# Design review: mutating a minibinder against a Brevundimonas cupin

Target, a cupin from Brevundimonas: MTEEGEIVFSADEIIANLSLSPHPEGGHFRSMVRDPGLAACGSEAETVYRLLTADDVDDWRPVEATEIWAFYMGAPLTLEIVTDQGLRPLVLGPDQPQIAAPAGAWRRMRSQGDWSLAACSTAPGLAIEAVEAPHV

Starting design, a 64-residue minibinder: MKKFFWIFIELDEDILSPEARKMIYNSAKKNADYVSKELDYELDVKEDEDGNGILVPVVIEEDD

Predicted structure:
Amino acid sequence: MTEEGEIVFSADEIIANLSLSPHPEGGHFRSMVRDPGLAACGSEAETVYRLLTADDVDDWRPVEATEIWAFYMGAPLTLEIVTDQGLRPLVLGPDQPQIAAPAGAWRRMRSQGDWSLAACSTAPGLAIEAVEAPHV
Amino acid sequence: MKKFFWIFIELDEDILSPEARKMIYNSAKKNADYVSKELDYELDVKEDEDGNGILVPVVIEEDD
């Protein structure tokens, strides 16, 4: 069935185009680095591509450092997060392209379609510009 | 309190086809638009210092 004229990659093409490798916890991934030196870009943040297909499940795991998930392409991802405030079933996708999984939580993910591509960053190493909401 | 930070997106020509680079860049622009609306504050993608990729703003709501 033909898509509406858009160029659509297959999961295999994404894996090849981004040089992704199998992830031990499901799907495929690759860490992003600009310089292969031990601390050149990784002393600040670690950002990885994550690809999940319909057959992949990133099952419940503890979140040790806050993770920021950014959606890029494909089907939306179901992302469930459990904290001491309870279960939050969320969808990472075009309508909500960023979700934080806070340290100390548990989370799991599944693609809602043939595949989903996102990036995951751990917070402490990225350059941060704080933007406060208007005063309460 | 909402904060944001930048994530680095690699746009390596030796790995990515021109079409993949364009699609990732466009997705990053959509992320920046989302952050702008979420914070009511105009943000856009930025090139990194060396021109090897882009920095995409992401929102974090963590406040310990």

The site centered on target strands bearing Arg30, Tyr49, Ile68, Tyr72 and Gln98, bordered by loops and a helix carrying Asn17 and Leu18. The starting binder met this surface mainly through its first strand, first helix and third strand. All structures and outcomes are computational predictions, so the effects on binding were computed, not measured in experiments. Each mutant was made from, and compared with, the best design up to that point, called the working design.

## Asn5, Tyr6 and Thr27

A mutant with asparagine in place of Phe5, tyrosine in place of Trp6 and threonine in place of Ser27 ranked lower than the starting design. On the binder's first strand, Phe5 had rested against target Ile68, Leu126 and Ile128, and Trp6 against target Glu129. Binder Ser27 had hydrogen-bonded to the backbone of target Tyr72. Asparagine seems poorly suited to the hydrophobic patch under Phe5, but the mutant could not be placed reliably.

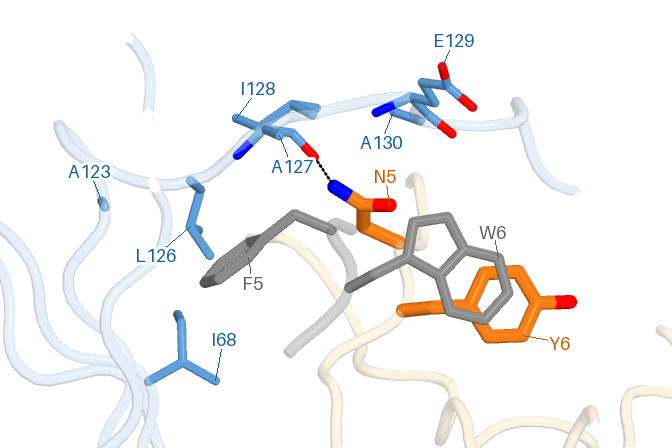
Asparagine in place of Phe5 and tyrosine in place of Trp6 near target Ile68, Leu126 and Glu129, with old side chains gray, new ones orange and target residues blue. Only one of the repeated predictions is pictured each time, with dashes for its possible hydrogen bonds; the text counts only contacts that most of the models share.

## His35 and Ser58

Histidine in place of Val35, with serine in place of Val58, ranked far lower. Binder Val35 had only grazed target Gln98, whereas Val58, on the third strand, had lain against both that glutamine and target Ile68. No dependable pose emerged, perhaps because serine offered too little nonpolar surface.

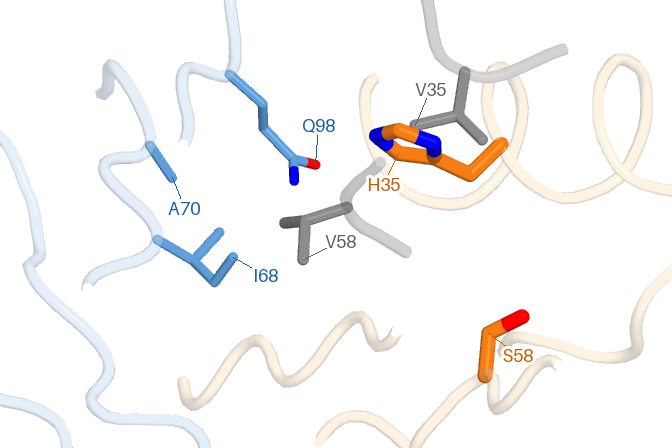
Histidine in place of Val35 and serine in place of Val58, beside target Ile68, Ala70 and Gln98.

## Arg5 and Phe6

With arginine in place of Phe5 and phenylalanine in place of Trp6, the design ranked lower. The mutant's placement was uncertain. Arginine would bring a charge to target Ile68, Leu126 and Ile128, a plausible penalty, though the smaller ring facing target Glu129 may also have mattered.

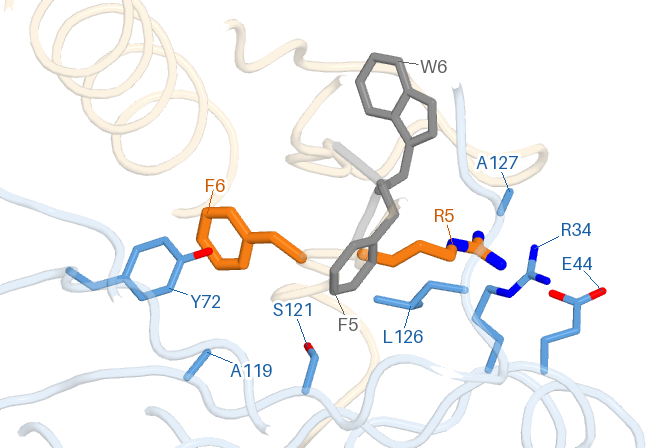
Arginine in place of Phe5 and phenylalanine in place of Trp6, overlaid on the earlier pose with target Tyr72, Ser121 and Leu126.

## Tyr1 and Asn35

Tyrosine in place of Met1 and asparagine in place of Val35 together ranked far lower. Binder Met1 had touched target Glu132, and Val35 had scarcely reached target Gln98. These modest contacts do not explain why the mutant lacked a credible pose.

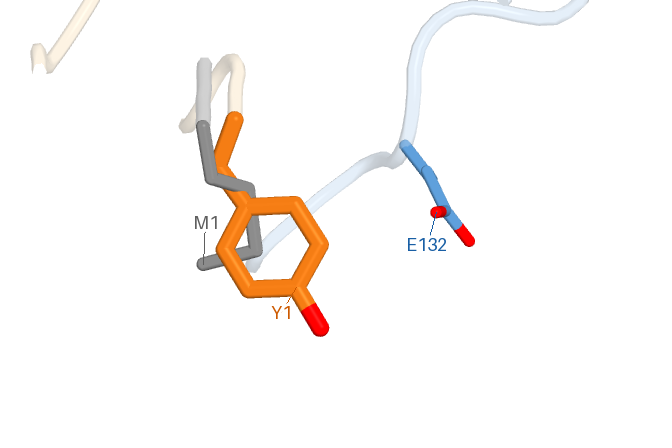
Tyrosine in place of Met1, beside target Glu132.

## Leu1 and Ile5

With leucine in place of Met1 and isoleucine in place of Phe5, the design ranked far lower. Both side chains stayed hydrophobic, yet the complex could not be modeled with confidence. Branched isoleucine may not span target Ile68, Leu126 and Ile128 as the ring had, although the change beside target Glu132 could share the blame.

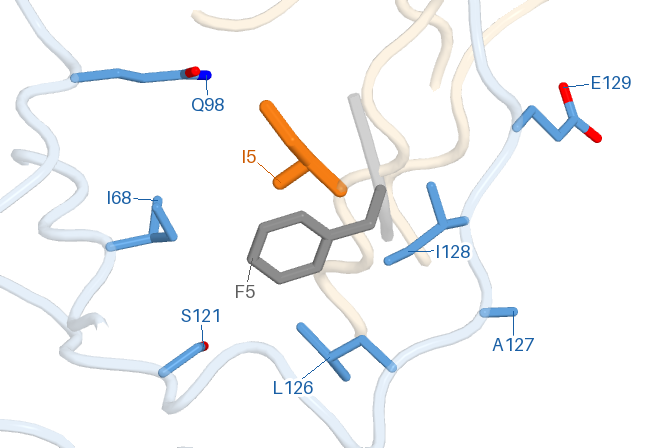
Isoleucine in place of Phe5, superimposed on the earlier pose near target Ile68, Leu126 and Ile128.

## Leu4, Leu48 and Asn60

Leucine in place of both Phe4 and Asp48, plus asparagine in place of Ile60, gave a far lower ranking. Binder Phe4 had covered target Glu129 and Val131, sharing a backbone hydrogen bond with the former. Binder Ile60 had met target Ile68, while Asp48 had just brushed target Arg34. Lost hydrophobic coverage is a possible cause, but there was no reliable pose to inspect.

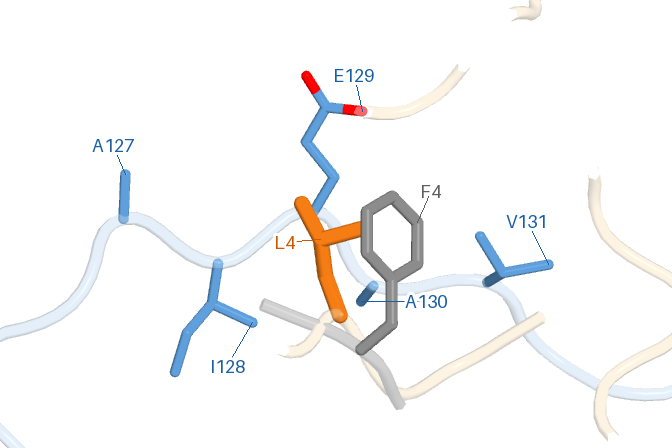
Leucine in place of Phe4, laid over the earlier pose beside target Glu129 and Val131.

## Ile4, Asn8 and Thr34

Isoleucine in place of Phe4, asparagine in place of Phe8 and threonine in place of Tyr34 ranked far lower. The original rings had contacted target Glu129 and Val131, Arg34, and Pro97 and Gln98, respectively. Removing so much aromatic surface at once may be why no convincing complex emerged.

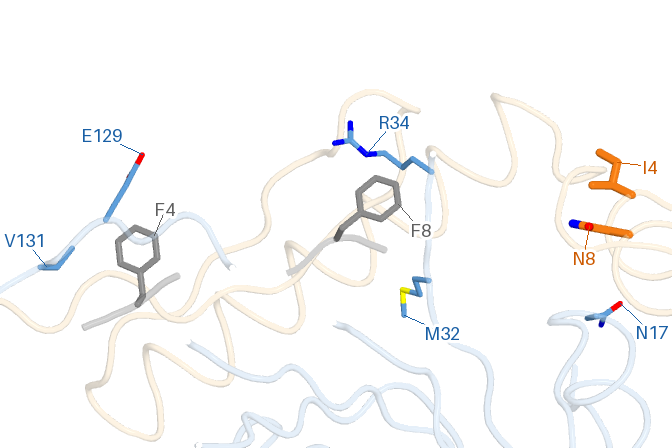
Asparagine in place of Phe8 and isoleucine in place of Phe4, overlaid on the earlier pose with target Arg34, Glu129 and Val131.

## Arg30 and Pro50

Arginine in place of Lys30, with proline in place of Asp50, ranked higher and became the working design. Neither original residue had made steady contact. The binder's new arginine reached lightly from the helix to target Tyr72, Pro94 and Pro97, and its loop proline settled against target Gly37, while binder Ile7 lost its packing against target Ser121. A broader charged group or a stiffer loop could have helped; neither was tested alone.

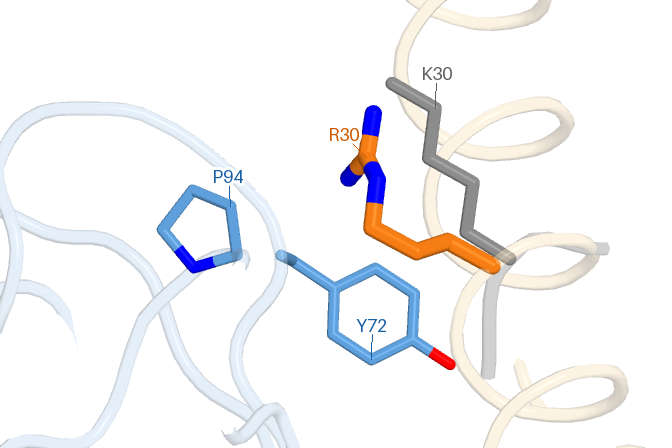
Arginine in place of Lys30, near target Tyr72 and Pro94.

## Asp27 and Phe39

The mutant carrying aspartate in place of Ser27 and phenylalanine in place of Leu39 ranked far lower. Binder Ser27 had sat against target Tyr72, bonded to its backbone, and Leu39 had contacted target Val131. The new pose was unreliable, but a carboxylate would probably be hard to accommodate so near the target backbone.

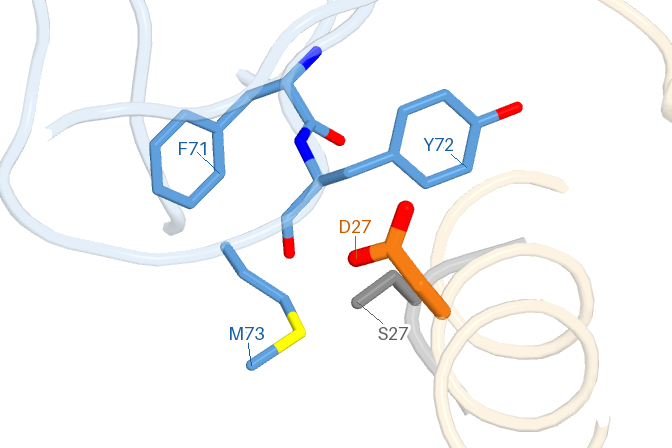
Aspartate in place of Ser27, beside target Phe71, Tyr72 and Met73.

## Leu27 and Ala30

Leucine in place of Ser27 and alanine in place of the binder's Arg30 sent the ranking far lower. No clear binding mode remained. Leucine may have crowded target Tyr72, while alanine would give up the arginine's light contacts around target Pro94.

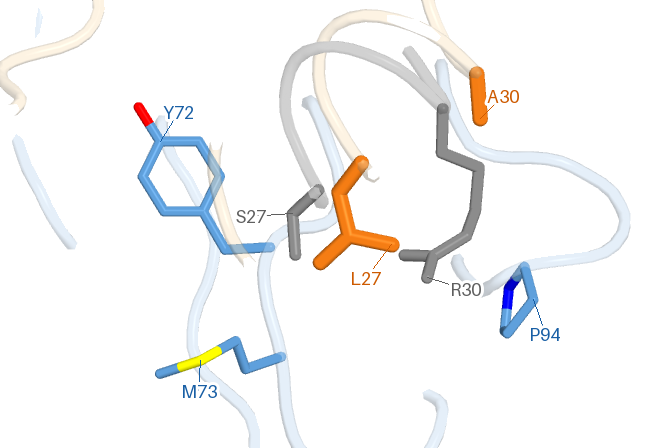
Leucine in place of Ser27 and alanine in place of binder Arg30, near target Tyr72, Met73 and Pro94.

## Leu27 and Leu57

Leucine in place of both Ser27 and Pro57 ranked far lower. The backbone of binder Pro57 had hydrogen-bonded to target Gln98, and its ring may have helped position that bond. This mutant also lacked a trustworthy pose, consistent with limited room at binder position 27, though that mutation was never isolated.

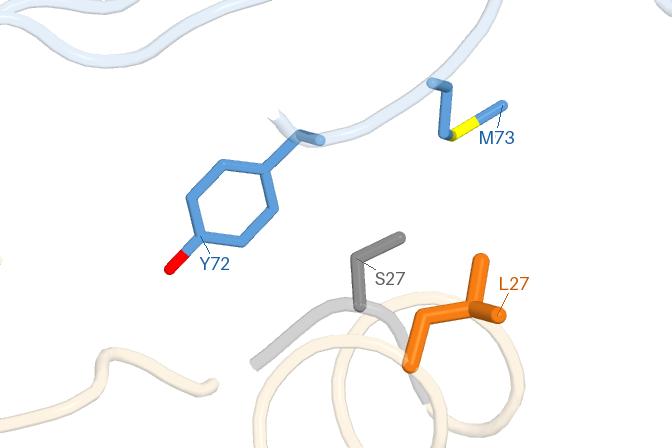
Leucine in place of Ser27, superimposed on the earlier pose beside target Tyr72 and Met73.

## Arg8 and Gln59

With arginine in place of Phe8 and glutamine in place of Val59, the mutant ranked far lower. In the working design, Phe8 had leaned on target Leu38, and the Val59 backbone had bonded to target Gln98. Glutamine could in principle keep a backbone bond, so suspicion falls on exchanging the ring for a charge, though the uncertain pose left this open.

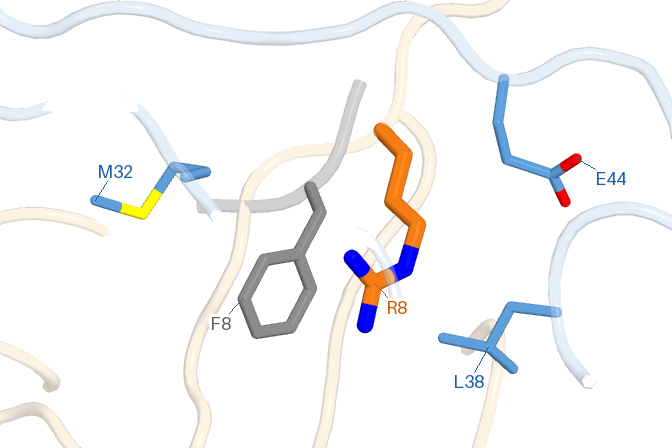
Arginine in place of Phe8, near target Met32, Leu38 and Glu44.

## Arg24 and Leu48

Arginine in place of Ile24, combined with leucine in place of Asp48, ranked lower. The arginine kept isoleucine's contact with target Tyr72 and added hydrogen bonds to target Tyr49 and Tyr72. The leucine pressed against target Leu38, which aspartate had only skimmed. These added contacts do not explain the decline; possibly the bonds failed to repay the cost of partly burying a charge.

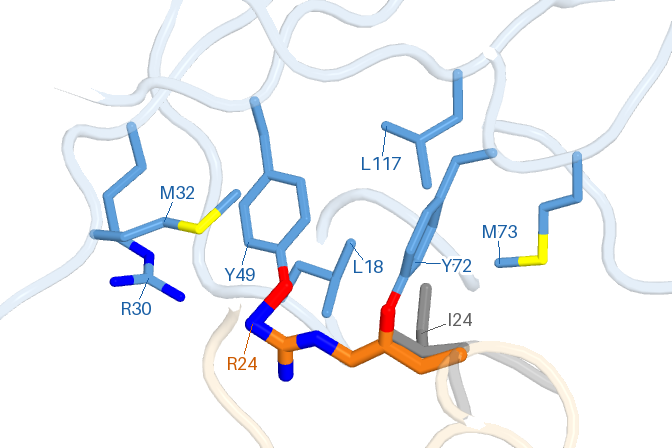
Arginine in place of Ile24, among target Leu18, Tyr49, Tyr72 and Met73.

## Val7, Gly27 and Lys63

A mutant with valine in place of Ile7, glycine in place of Ser27 and lysine in place of Asp63 ranked higher, and all three mutations were carried forward. Binder Val7 kept faint contacts with target Thr47 and Ser121 and also grazed target Ala45. Glycine gave up serine's hydrogen bond and only brushed target Phe71 and Tyr72, while binder position 63 had no steady contact before or after.

The serine's bond was therefore dispensable in this combination. Since threonine, aspartate and leucine at position 27 had all appeared in lower-ranked mutants, small size may matter more there, although glycine cannot be given sole credit.

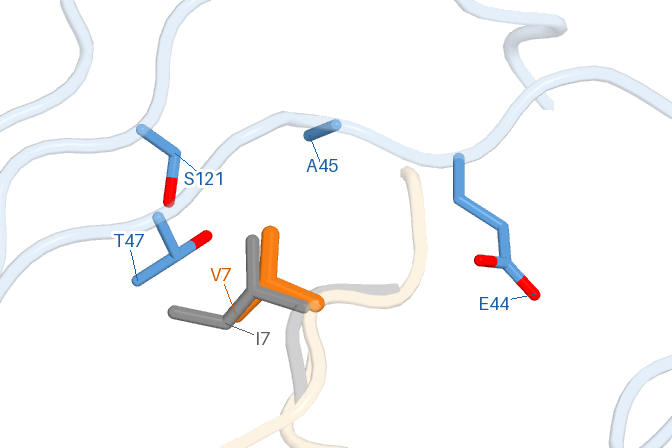
Valine in place of binder Ile7, near target Ala45, Thr47 and Ser121.

## Glu8, Trp28 and Met41

With glutamate in place of Phe8, tryptophan in place of Ala28 and methionine in place of Tyr41, the ranking was far lower. Binder Phe8 had lain along target Met32, Val33 and Arg34, while binder Ala28 had just reached target Tyr72, and Tyr41 had met target Pro134. The mutant could not be positioned reliably. Losing the ring at position 8 and crowding the helix face are both plausible causes.

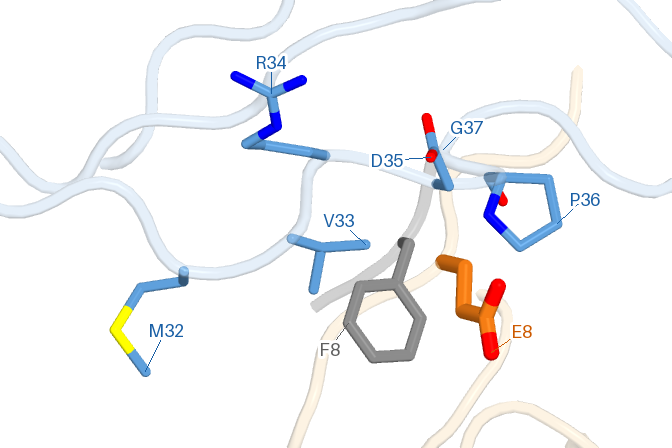
Glutamate in place of Phe8, beside target Met32, Val33 and Arg34.

## Ala16, His39 and Phe55

Alanine in place of Leu16, histidine in place of Leu39 and phenylalanine in place of Leu55 ranked lower. Shortening binder Leu16 left only slight contact with target Asn17 and Leu18, and position 39 made no steady contact either way. Binder Phe55 gained contact with target Cys41, Glu10 with target Val33 and Asn31 with target Gln98, while Phe8 left that valine. Poorer coverage of the target helix may have outweighed the gains.

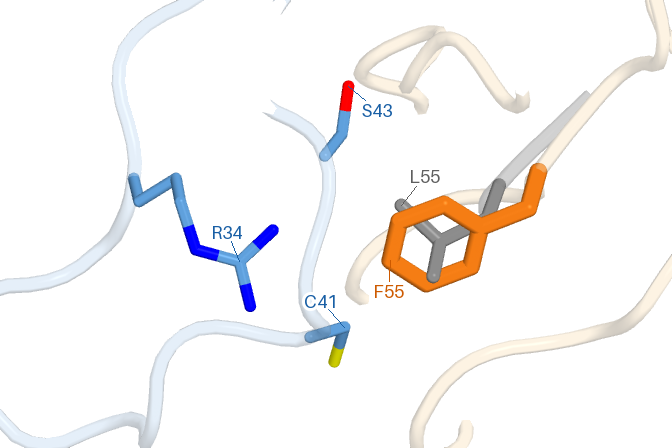
Phenylalanine in place of Leu55, near target Arg34, Cys41 and Ser43.

## Trp5 and Glu48

Tryptophan in place of Phe5 and glutamate in place of Asp48 left the ranking about level, and neither was kept. The tryptophan retained contact with target Leu126 but not Ile68, and the glutamate met target Leu38 more loosely than aspartate had. Binder Trp6 gained a backbone hydrogen bond to target Ser43. Set beside the asparagine, arginine and isoleucine mutants, this suggested that position 5 prefers an aromatic ring.

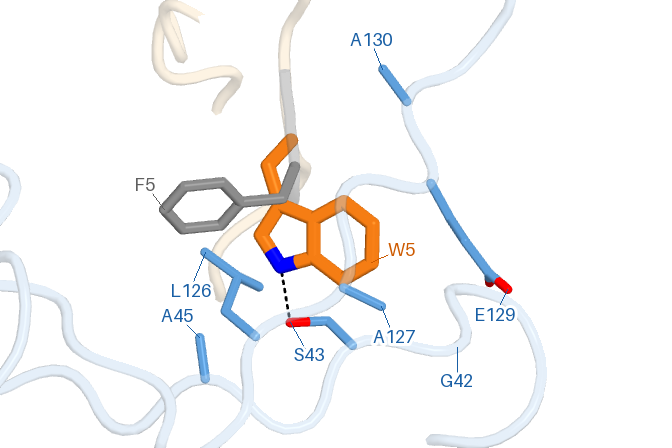
Tryptophan in place of Phe5, near target Ser43, Leu126 and Glu129.

## Asp10 and Val20

With aspartate in place of Glu10 and valine in place of Ala20, the mutant ranked higher and became the working design. The shorter acid kept the salt bridge to target Arg30, the contact with target Met32 and the backbone hydrogen bond to target Tyr49, and added a bond to the backbone of target Val33. Where alanine had met only target Asn17, valine also reached target Phe9 and Ile14, and binder Glu19 gained contact with that phenylalanine. Either a closer polar fit or fuller hydrophobic packing could account for the gain.

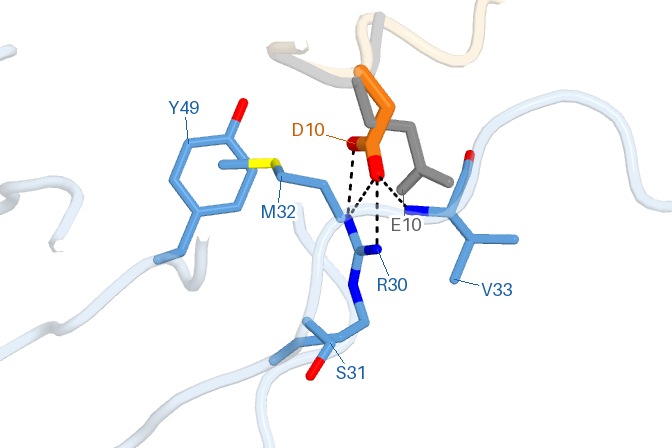
Aspartate in place of Glu10, among target Arg30, Met32, Val33 and Tyr49.

## The final design and what this target favors

That last mutant was the best overall and ranked far higher than the start, with a confidently predicted interface. It carried Val7, Asp10, Val20, Gly27, Arg30, Pro50 and Lys63.

Final design: MKKFFWVFIDLDEDILSPEVRKMIYNGAKRNADYVSKELDYELDVKEDEPGNGILVPVVIEEKD

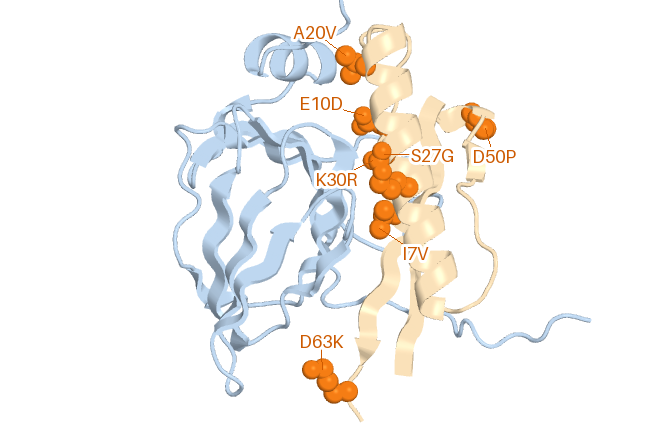
The final complex, with the target pale blue, the binder pale orange and side chains that differ from the start as orange spheres.

Because every mutant combined mutations, preferences at single positions are inferences. On the binder's first strand, the predictions favor aromatic rings at positions 4, 5 and 8, facing target Val131, the Ile68 and Leu126 patch, and Arg34, respectively. They also favor an acid at position 10, aspartate in the best design, paired with target Arg30.

In the following loop and helix, they favor hydrophobic side chains at binder positions 16, 20, 23 and 24 to cover target Phe9, Ile14, Leu18, Tyr72 and Met73. Position 27 appears to need a very small residue, and arginine at position 30 can reach target Pro94. Target Gln98 anchors the modeled polar network, hydrogen-bonding to binder Asn31 and the backbone of Pro57 and Val59, with binder Tyr34 alongside. Nonpolar residues at binder positions 58 and 60 complete the cover over target Ile68.

The predictions disfavor mutants that enlarge binder positions 27 or 28, strip the first strand of its rings, or put polar or charged groups at positions 5, 8, 24, 58 or 60, even where new hydrogen bonds form.